Shaping a nanobody against a putative actinomycete kinase

The starting design was a nanobody lying against a putative kinase from Actinomycetes, possibly a single domain of that protein.

Target: MTRLLITRGLPASGKTTFARTLQPHVVRVNRDDLRRMLHGRRLYTDRAEAEVSLAQRAAVDALLGRGVSVIVDDTNLRDDAVRRWAATAARHGAGFEVHDFTDVPLEECIRRDAGRDEDDRVGADGIRRMHALYLAGPADGPGV

Starting nanobody: EVQLVESGGGLVQAGGSLRLSCVASGIDLGYDVNAWYRQPPGNERDWVATINDEKTGYADSVKGRFTVSRDNAKNTLYLQMNSLEPEDTATYYCWDLKDMIWGQGTLVTVSS

A model of the two together, with the target as the first chain:
Amino acid sequence: MTRLLITRGLPASGKTTFARTLQPHVVRVNRDDLRRMLHGRRLYTDRAEAEVSLAQRAAVDALLGRGVSVIVDDTNLRDDAVRRWAATAARHGAGFEVHDFTDVPLEECIRRDAGRDEDDRVGADGIRRMHALYLAGPADGPGV
Amino acid sequence: EVQLVESGGGLVQAGGSLRLSCVASGIDLGYDVNAWYRQPPGNERDWVATINDEKTGYADSVKGRFTVSRDNAKNTLYLQMNSLEPEDTATYYCWDLKDMIWGQGTLVTVSS
């Protein structure tokens, strides 16, 4: 059975380490690798991000359409990301599973990120912003 | 019917060791991707270790302490857990990629 797997979590939460352990049985698609491949570096402009998203969707759709299992190794923290990937899996009759890394503590992700190669590093401010935006709740807070 | 059944959990003091087993039936593990996950009380399932035909991989929190292996003749996945810490307390699950199935879990409790 063809599978679409996605990771979900902050930078440096262990998503890529996990995703690589599934290779070569599952093809890995990752936005940072696409950013570097398409533009030579991680630009993060609206136009560049749209081009990365286009390439990502095209690759995932084509692979699933040929019966190839895929893992989308990204943060996938936006609410619509999980729903859009679930819909993609459904269009291809693929199984869908989320491998969640969101309970790795924020400060641990920051510490691990600081130890990464500069090309892979996101930085504490970026990670804190992602946490505040996607994982910190209202009064009940997902951080608690 | 495809089933994964974990065993070997129990109470252990910090610094101790346990070996978990996951026996598969209805599926052949030797040509598959298998993993161990754990669910600490009140938390989500966390990836622990993966094994396939070519490699093994480990979460940062368990590297150097835990070892995943398979015995294809017994159709059994293992997790050797050494230098256990109270933070390793969780229900441990095995997982199979081919059928995307989970075992029922085995509880490991590590006391101070």

Structures and changes in binding all came from computer prediction, and nothing was measured at the bench. Residues are numbered sequentially along each chain, without an antibody numbering scheme.

The binder's framework supplied much of the interface. Its Trp47 rested on target Thr17, Phe18, Thr21 and Phe101, Tyr37 hydrogen-bonded to target His99, and Asp60 formed a salt bridge with target Arg112. Among the binding loops, CDR1 touched target His25, CDR2 made hydrogen bonds around target Thr21, and CDR3 lay across the target strands bearing Arg3 and Glu97.

Trial 1. The substitution p.Val33Ile, in CDR1, left the binder's predicted hold on the target tighter than at the start. Valine had touched target His25, and isoleucine, one carbon larger, also reached Leu22, plausibly filling space beside that hydrophobic helix residue. Elsewhere, binder Met100 gained target Phe96, while binder Trp95 and Leu97 lost target Leu22 and Val26, respectively. Ile33 was carried forward.

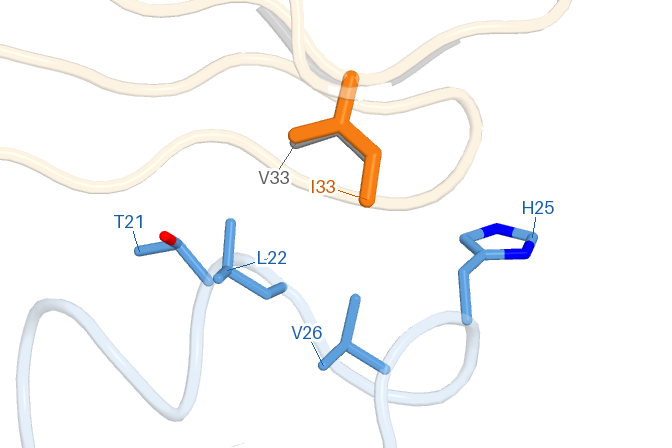
Binder p.Val33Ile near target Thr21, Leu22, His25 and Val26, with the old side chain gray, the new one orange and target residues blue. Each close-up shows one of several predicted models, with close polar atoms joined by dashes; a bond that most other predictions lack is treated as absent in the text.

Trial 2. What p.Lys55Thr/p.Leu97Phe/p.Met100Leu did was boost predicted binding over the best design so far. In CDR3, Leu97 had touched target Leu5 and made a backbone hydrogen bond to Arg3, whereas Phe97 lay against Arg3, Leu5, Val26 and Ser69. Leu100 kept methionine's contacts and added target Leu5. In CDR2, Thr55 gave up lysine's hydrogen bonds to the backbone of target Arg20 and Gln23. Fuller hydrophobic packing around Leu5 may have outweighed that loss, though no substitution was isolated. All three were kept.

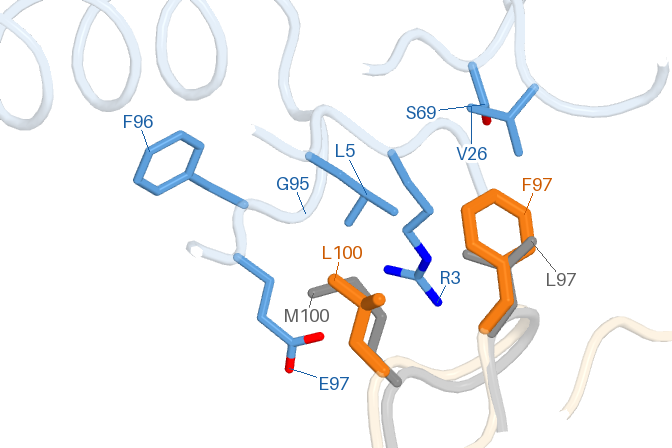
Binder p.Leu97Phe and p.Met100Leu with target Arg3, Leu5, Val26, Ser69, Gly95, Phe96 and Glu97.

Trial 3. With p.Lys98Pro in CDR3, the complex was predicted to form about as readily as before. Both residues made a backbone hydrogen bond to target Arg3, which proline can still do through its carbonyl oxygen. The lysine side chain therefore seemed dispensable. The trial 2 design remained the best so far.

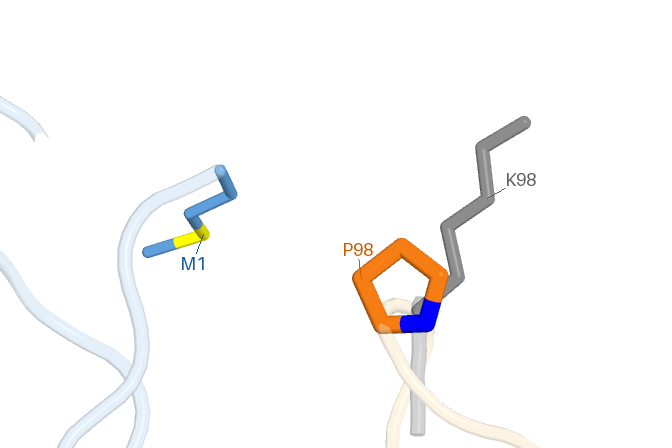
Binder p.Lys98Pro beside target Met1.

Trial 4. The set p.Phe97Leu/p.Lys98Glu/p.Leu100Tyr left the predicted hold far looser, and the binder could not be placed reliably. It shrank the side chain spanning target Arg3, Leu5, Val26 and Ser69, reversed a charge, and put a bulky polar ring where Leu100 had fitted against the strands. Any of these could have contributed, and none was kept.

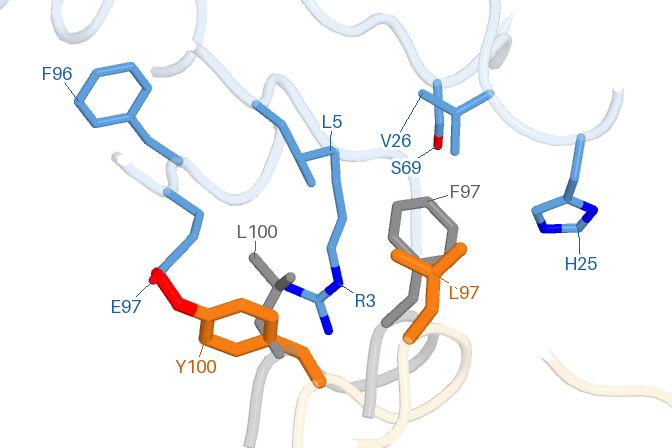
Binder p.Phe97Leu and p.Leu100Tyr among target Arg3, Leu5, His25, Val26, Ser69, Phe96 and Glu97.

Trial 5. The effect of p.Gly57Thr/p.Tyr58Phe/p.Phe97Asp was to reduce predicted binding sharply, leaving no dependable arrangement of the two chains. In CDR2, Gly57 and Tyr58 had only grazed target Thr21 and Thr17, respectively. Burying aspartate's charge near target Leu5 and Val26 would probably be costly, but the CDR2 changes could also have mattered. The set was dropped.

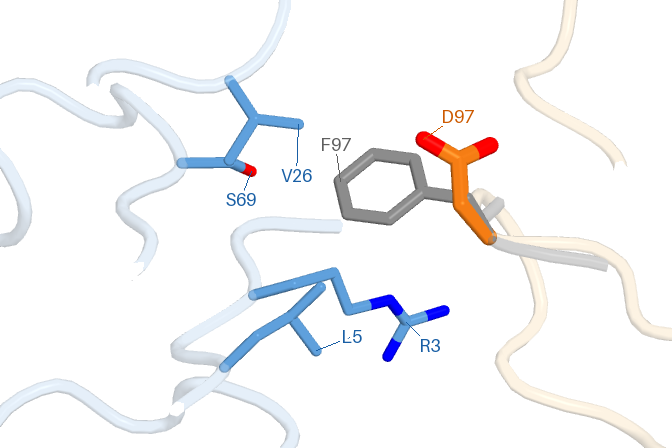
Binder p.Phe97Asp, laid onto the earlier design's pose, with target Arg3, Leu5, Val26 and Ser69.

Trial 6. After p.Ile33Val/p.Thr50Glu/p.Leu100Tyr, the complex was predicted to form far less readily, and its geometry became uncertain. Ile33 had touched target Leu22, and Thr50 in CDR2 had both contacted and hydrogen-bonded to target Thr21. A longer, charged glutamate may have suited that spot poorly, although the smaller Val33 and larger Tyr100 shared the suspicion. None was retained.

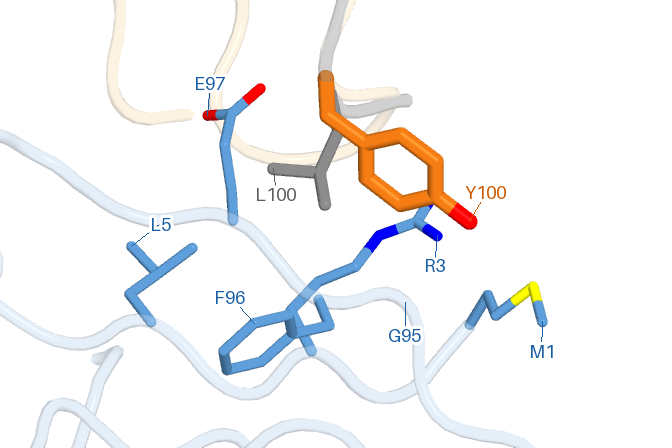
Binder p.Leu100Tyr, superimposed on the earlier design's pose, near target Met1, Arg3, Leu5, Gly95, Phe96 and Glu97.

Trial 7. On its own, p.Gly57Asp left the modelled hold far looser, with no trustworthy placement, and was discarded. Glycine's faint contact with target Thr21 did not explain so large a loss. Perhaps there was no room for a side chain, or the backbone needed a shape that glycine adopts most easily. Either would also fit the threonine result in trial 5.

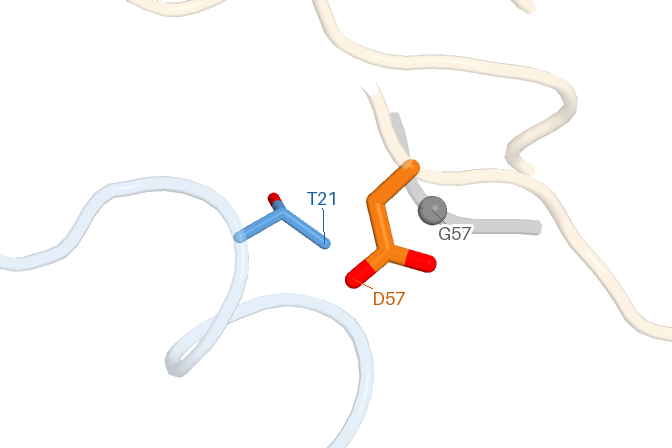
Binder p.Gly57Asp next to target Thr21.

Trial 8. What p.Asp53Glu/p.Phe97Leu/p.Leu100Met did was cut predicted binding heavily. Asp53 in CDR2 had hydrogen-bonded to target His25, which glutamate merely brushed. Leu97 kept target Val26 and regained the Arg3 backbone bond but lost Leu5 and Ser69. Binder Met100 and Trp95 also lost Leu5. This suggested, without isolating the cause, that covering target Leu5 mattered. The trial 2 design stood.

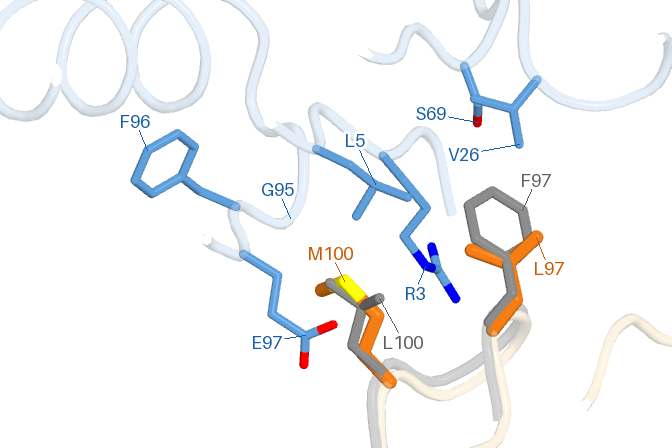
Binder p.Phe97Leu and p.Leu100Met against target Arg3, Leu5, Val26, Ser69, Gly95, Phe96 and Glu97.

Trial 9. With p.Asp53Thr/p.Phe97Ile/p.Asp99Asn, the modelled complex formed far less readily. Thr53 lost the hydrogen bond to target His25, while Asn99 in CDR3, like aspartate, scarcely met Arg3. Ile97 made a backbone bond to target Arg3 but none of phenylalanine's packing, hinting that the patch called for a broad ring and that hydrophobicity alone was insufficient. These changes were set aside.

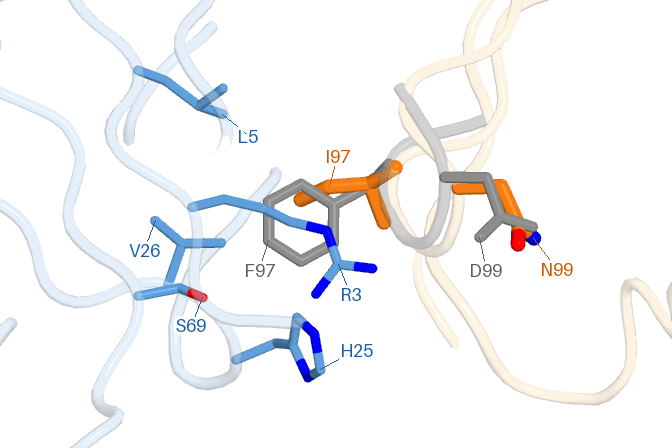
Binder p.Phe97Ile and p.Asp99Asn near target Arg3, Leu5, His25, Val26 and Ser69.

Trial 10. The set p.Asp53Gly/p.Lys98Pro/p.Asp99Tyr left the predicted hold tighter. Pro98 kept the backbone bond to target Arg3, and both it and Tyr99 now lay against target Met1, whose nonpolar side chain suits such rings. Binder Trp95 regained target Leu22, while Leu100 lost Gly95. Gly53 gave up the His25 bond, so that bond was apparently not essential. Since proline alone had been neutral, the gain presumably required at least one of the other changes. This became the best design so far.

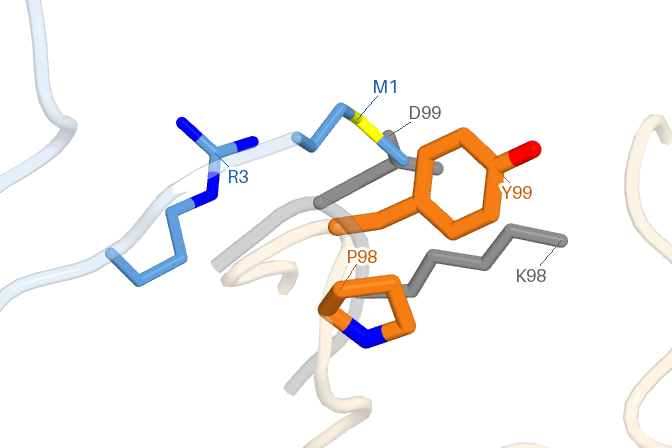
Binder p.Lys98Pro and p.Asp99Tyr with target Met1 and Arg3.

Trial 11. The CDR2 substitution p.Glu54Asp essentially left predicted binding as it was. Neither residue made lasting contact with the target, so shortening the side chain while keeping its charge probably had little to disturb. Glu54 stayed.

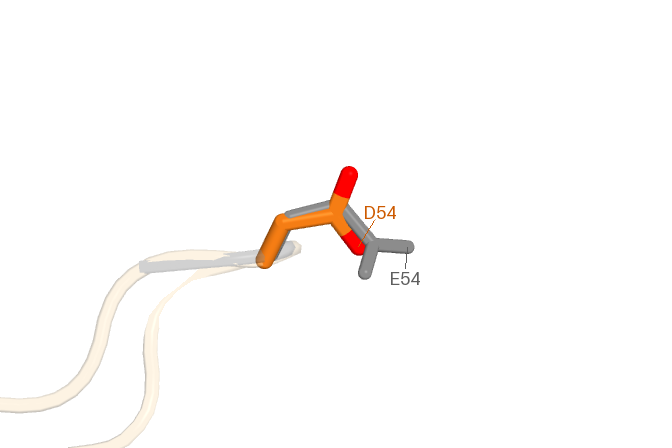
Binder p.Glu54Asp, with no target residue close enough to be drawn.

Trial 12. After p.Tyr31Gly/p.Tyr99Glu/p.Leu100Phe, the complex was expected to form far less readily. Position 31 in CDR1 had no stable target contact either way, and Phe100 touched target Arg3, Leu5 and Glu97 as leucine had. Glu99 gained a backbone bond to target Arg3, but both it and Pro98 were now off Met1. Uncovering Met1 may have hurt, as might a loosened CDR1 or crowding by Phe100. The set was rejected.

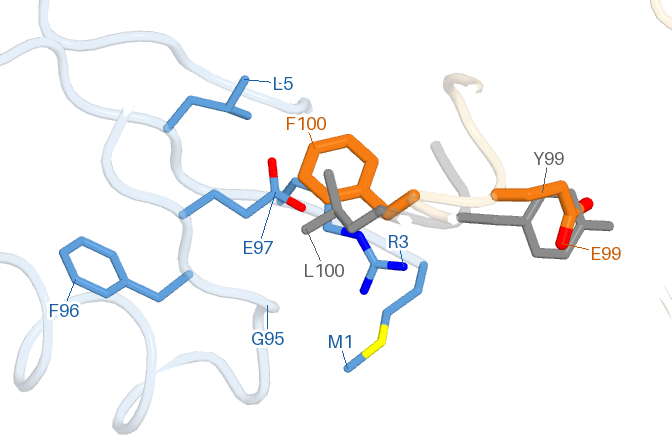
Binder p.Tyr99Glu and p.Leu100Phe near target Met1, Arg3, Leu5, Gly95, Phe96 and Glu97.

Trial 13. The set p.Gly57Tyr/p.Tyr99Phe/p.Leu100Arg left the computed hold far looser, with the binder's position unresolved. Phe99 preserved a ring for target Met1, but Arg100 brought positive charge to a site bordered by target Arg3 and Leu5. Replacing Gly57, as in trials 5 and 7, might have been enough by itself. Nothing was carried forward.

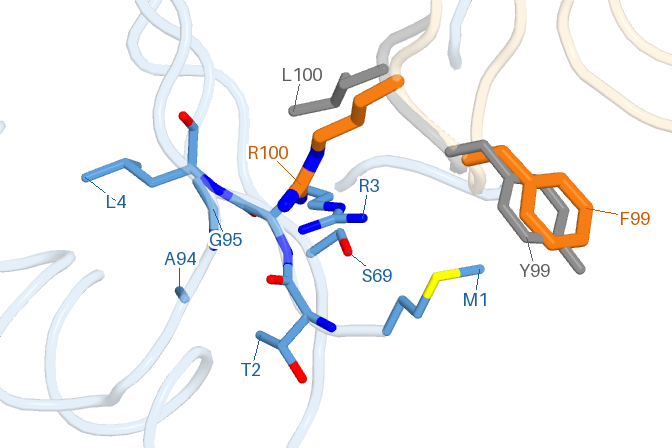
Binder p.Tyr99Phe and p.Leu100Arg, laid onto the earlier design's pose, with target Met1, Thr2, Arg3, Leu4, Ser69, Ala94 and Gly95.

Trial 14. What p.Ile33Leu/p.Tyr99Gly/p.Leu100Pro did was greatly reduce predicted binding, and no reliable complex emerged. Leu33 altered the branching beside target Leu22 and His25, Gly99 removed the ring on target Met1, and Pro100 replaced the leucine on target Leu5. Adjacent glycine and proline may also have reshaped CDR3. The trial 10 design stood.

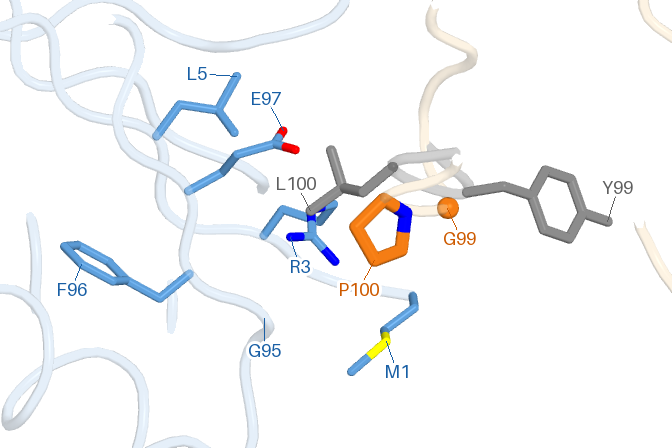
Binder p.Tyr99Gly and p.Leu100Pro beside target Met1, Arg3, Leu5, Gly95, Phe96 and Glu97.

Trial 15. With p.Pro98Lys/p.Tyr99Glu/p.Leu100Arg, the complex was predicted to form far less readily, and no convincing orientation was found. Charged side chains replaced residues that had covered target Met1 and Leu5, probably a poor match for those nonpolar groups. Lys98 had been tolerated earlier, making the other two the likelier causes. The set was not kept.

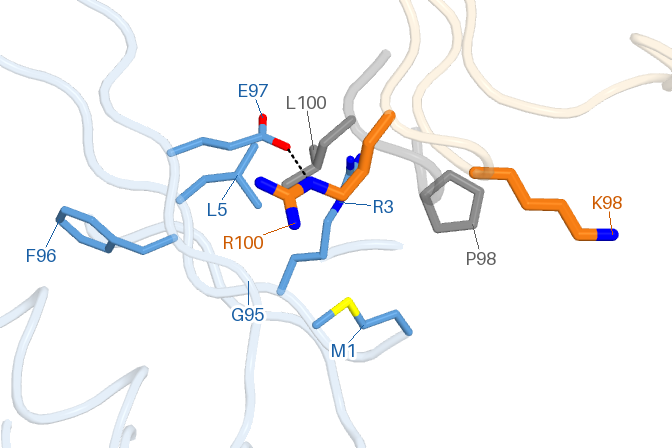
Binder p.Pro98Lys and p.Leu100Arg with target Met1, Arg3, Leu5, Gly95, Phe96 and Glu97.

The best design overall was that of trial 10, carrying p.Val33Ile/p.Asp53Gly/p.Lys55Thr/p.Leu97Phe/p.Lys98Pro/p.Asp99Tyr/p.Met100Leu. It was predicted to bind far better than the start, with a confidently modelled interface.

Final nanobody: EVQLVESGGGLVQAGGSLRLSCVASGIDLGYDINAWYRQPPGNERDWVATINGETTGYADSVKGRFTVSRDNAKNTLYLQMNSLEPEDTATYYCWDFPYLIWGQGTLVTVSS

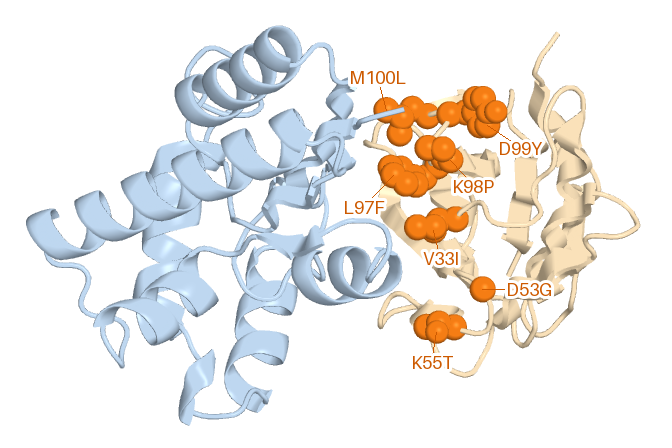
The whole final complex, with the target pale blue, the binder pale orange and side chains that differ from the start as orange spheres.

For this target, the predictions favored a CDR3 that covered the nonpolar surface around the strands: an aromatic Phe97 over target Arg3, Leu5, Val26 and Ser69, an aliphatic Leu100 beside Leu5, and the rings of Pro98 and Tyr99 on Met1. These preferences came mostly from combined substitutions. Clearer evidence supported binder Ile33, against target Leu22 and His25, and glycine at binder position 57.

The favored designs also kept Trp47 on the target's Thr17 to Thr21 helix, Thr50 and Asn52 bonded around target Thr21, Tyr37 on target His99, Trp95 and Trp102 bonded to target Glu97, and Asp60 paired with target Arg112. Of these binder residues, only Thr50 was ever varied. The predictions argued against a side chain at binder position 57 and, more tentatively, against smaller or charged residues at 97, glutamate at 50, removing the ring at 99, and aromatic residues, arginine or proline at 100.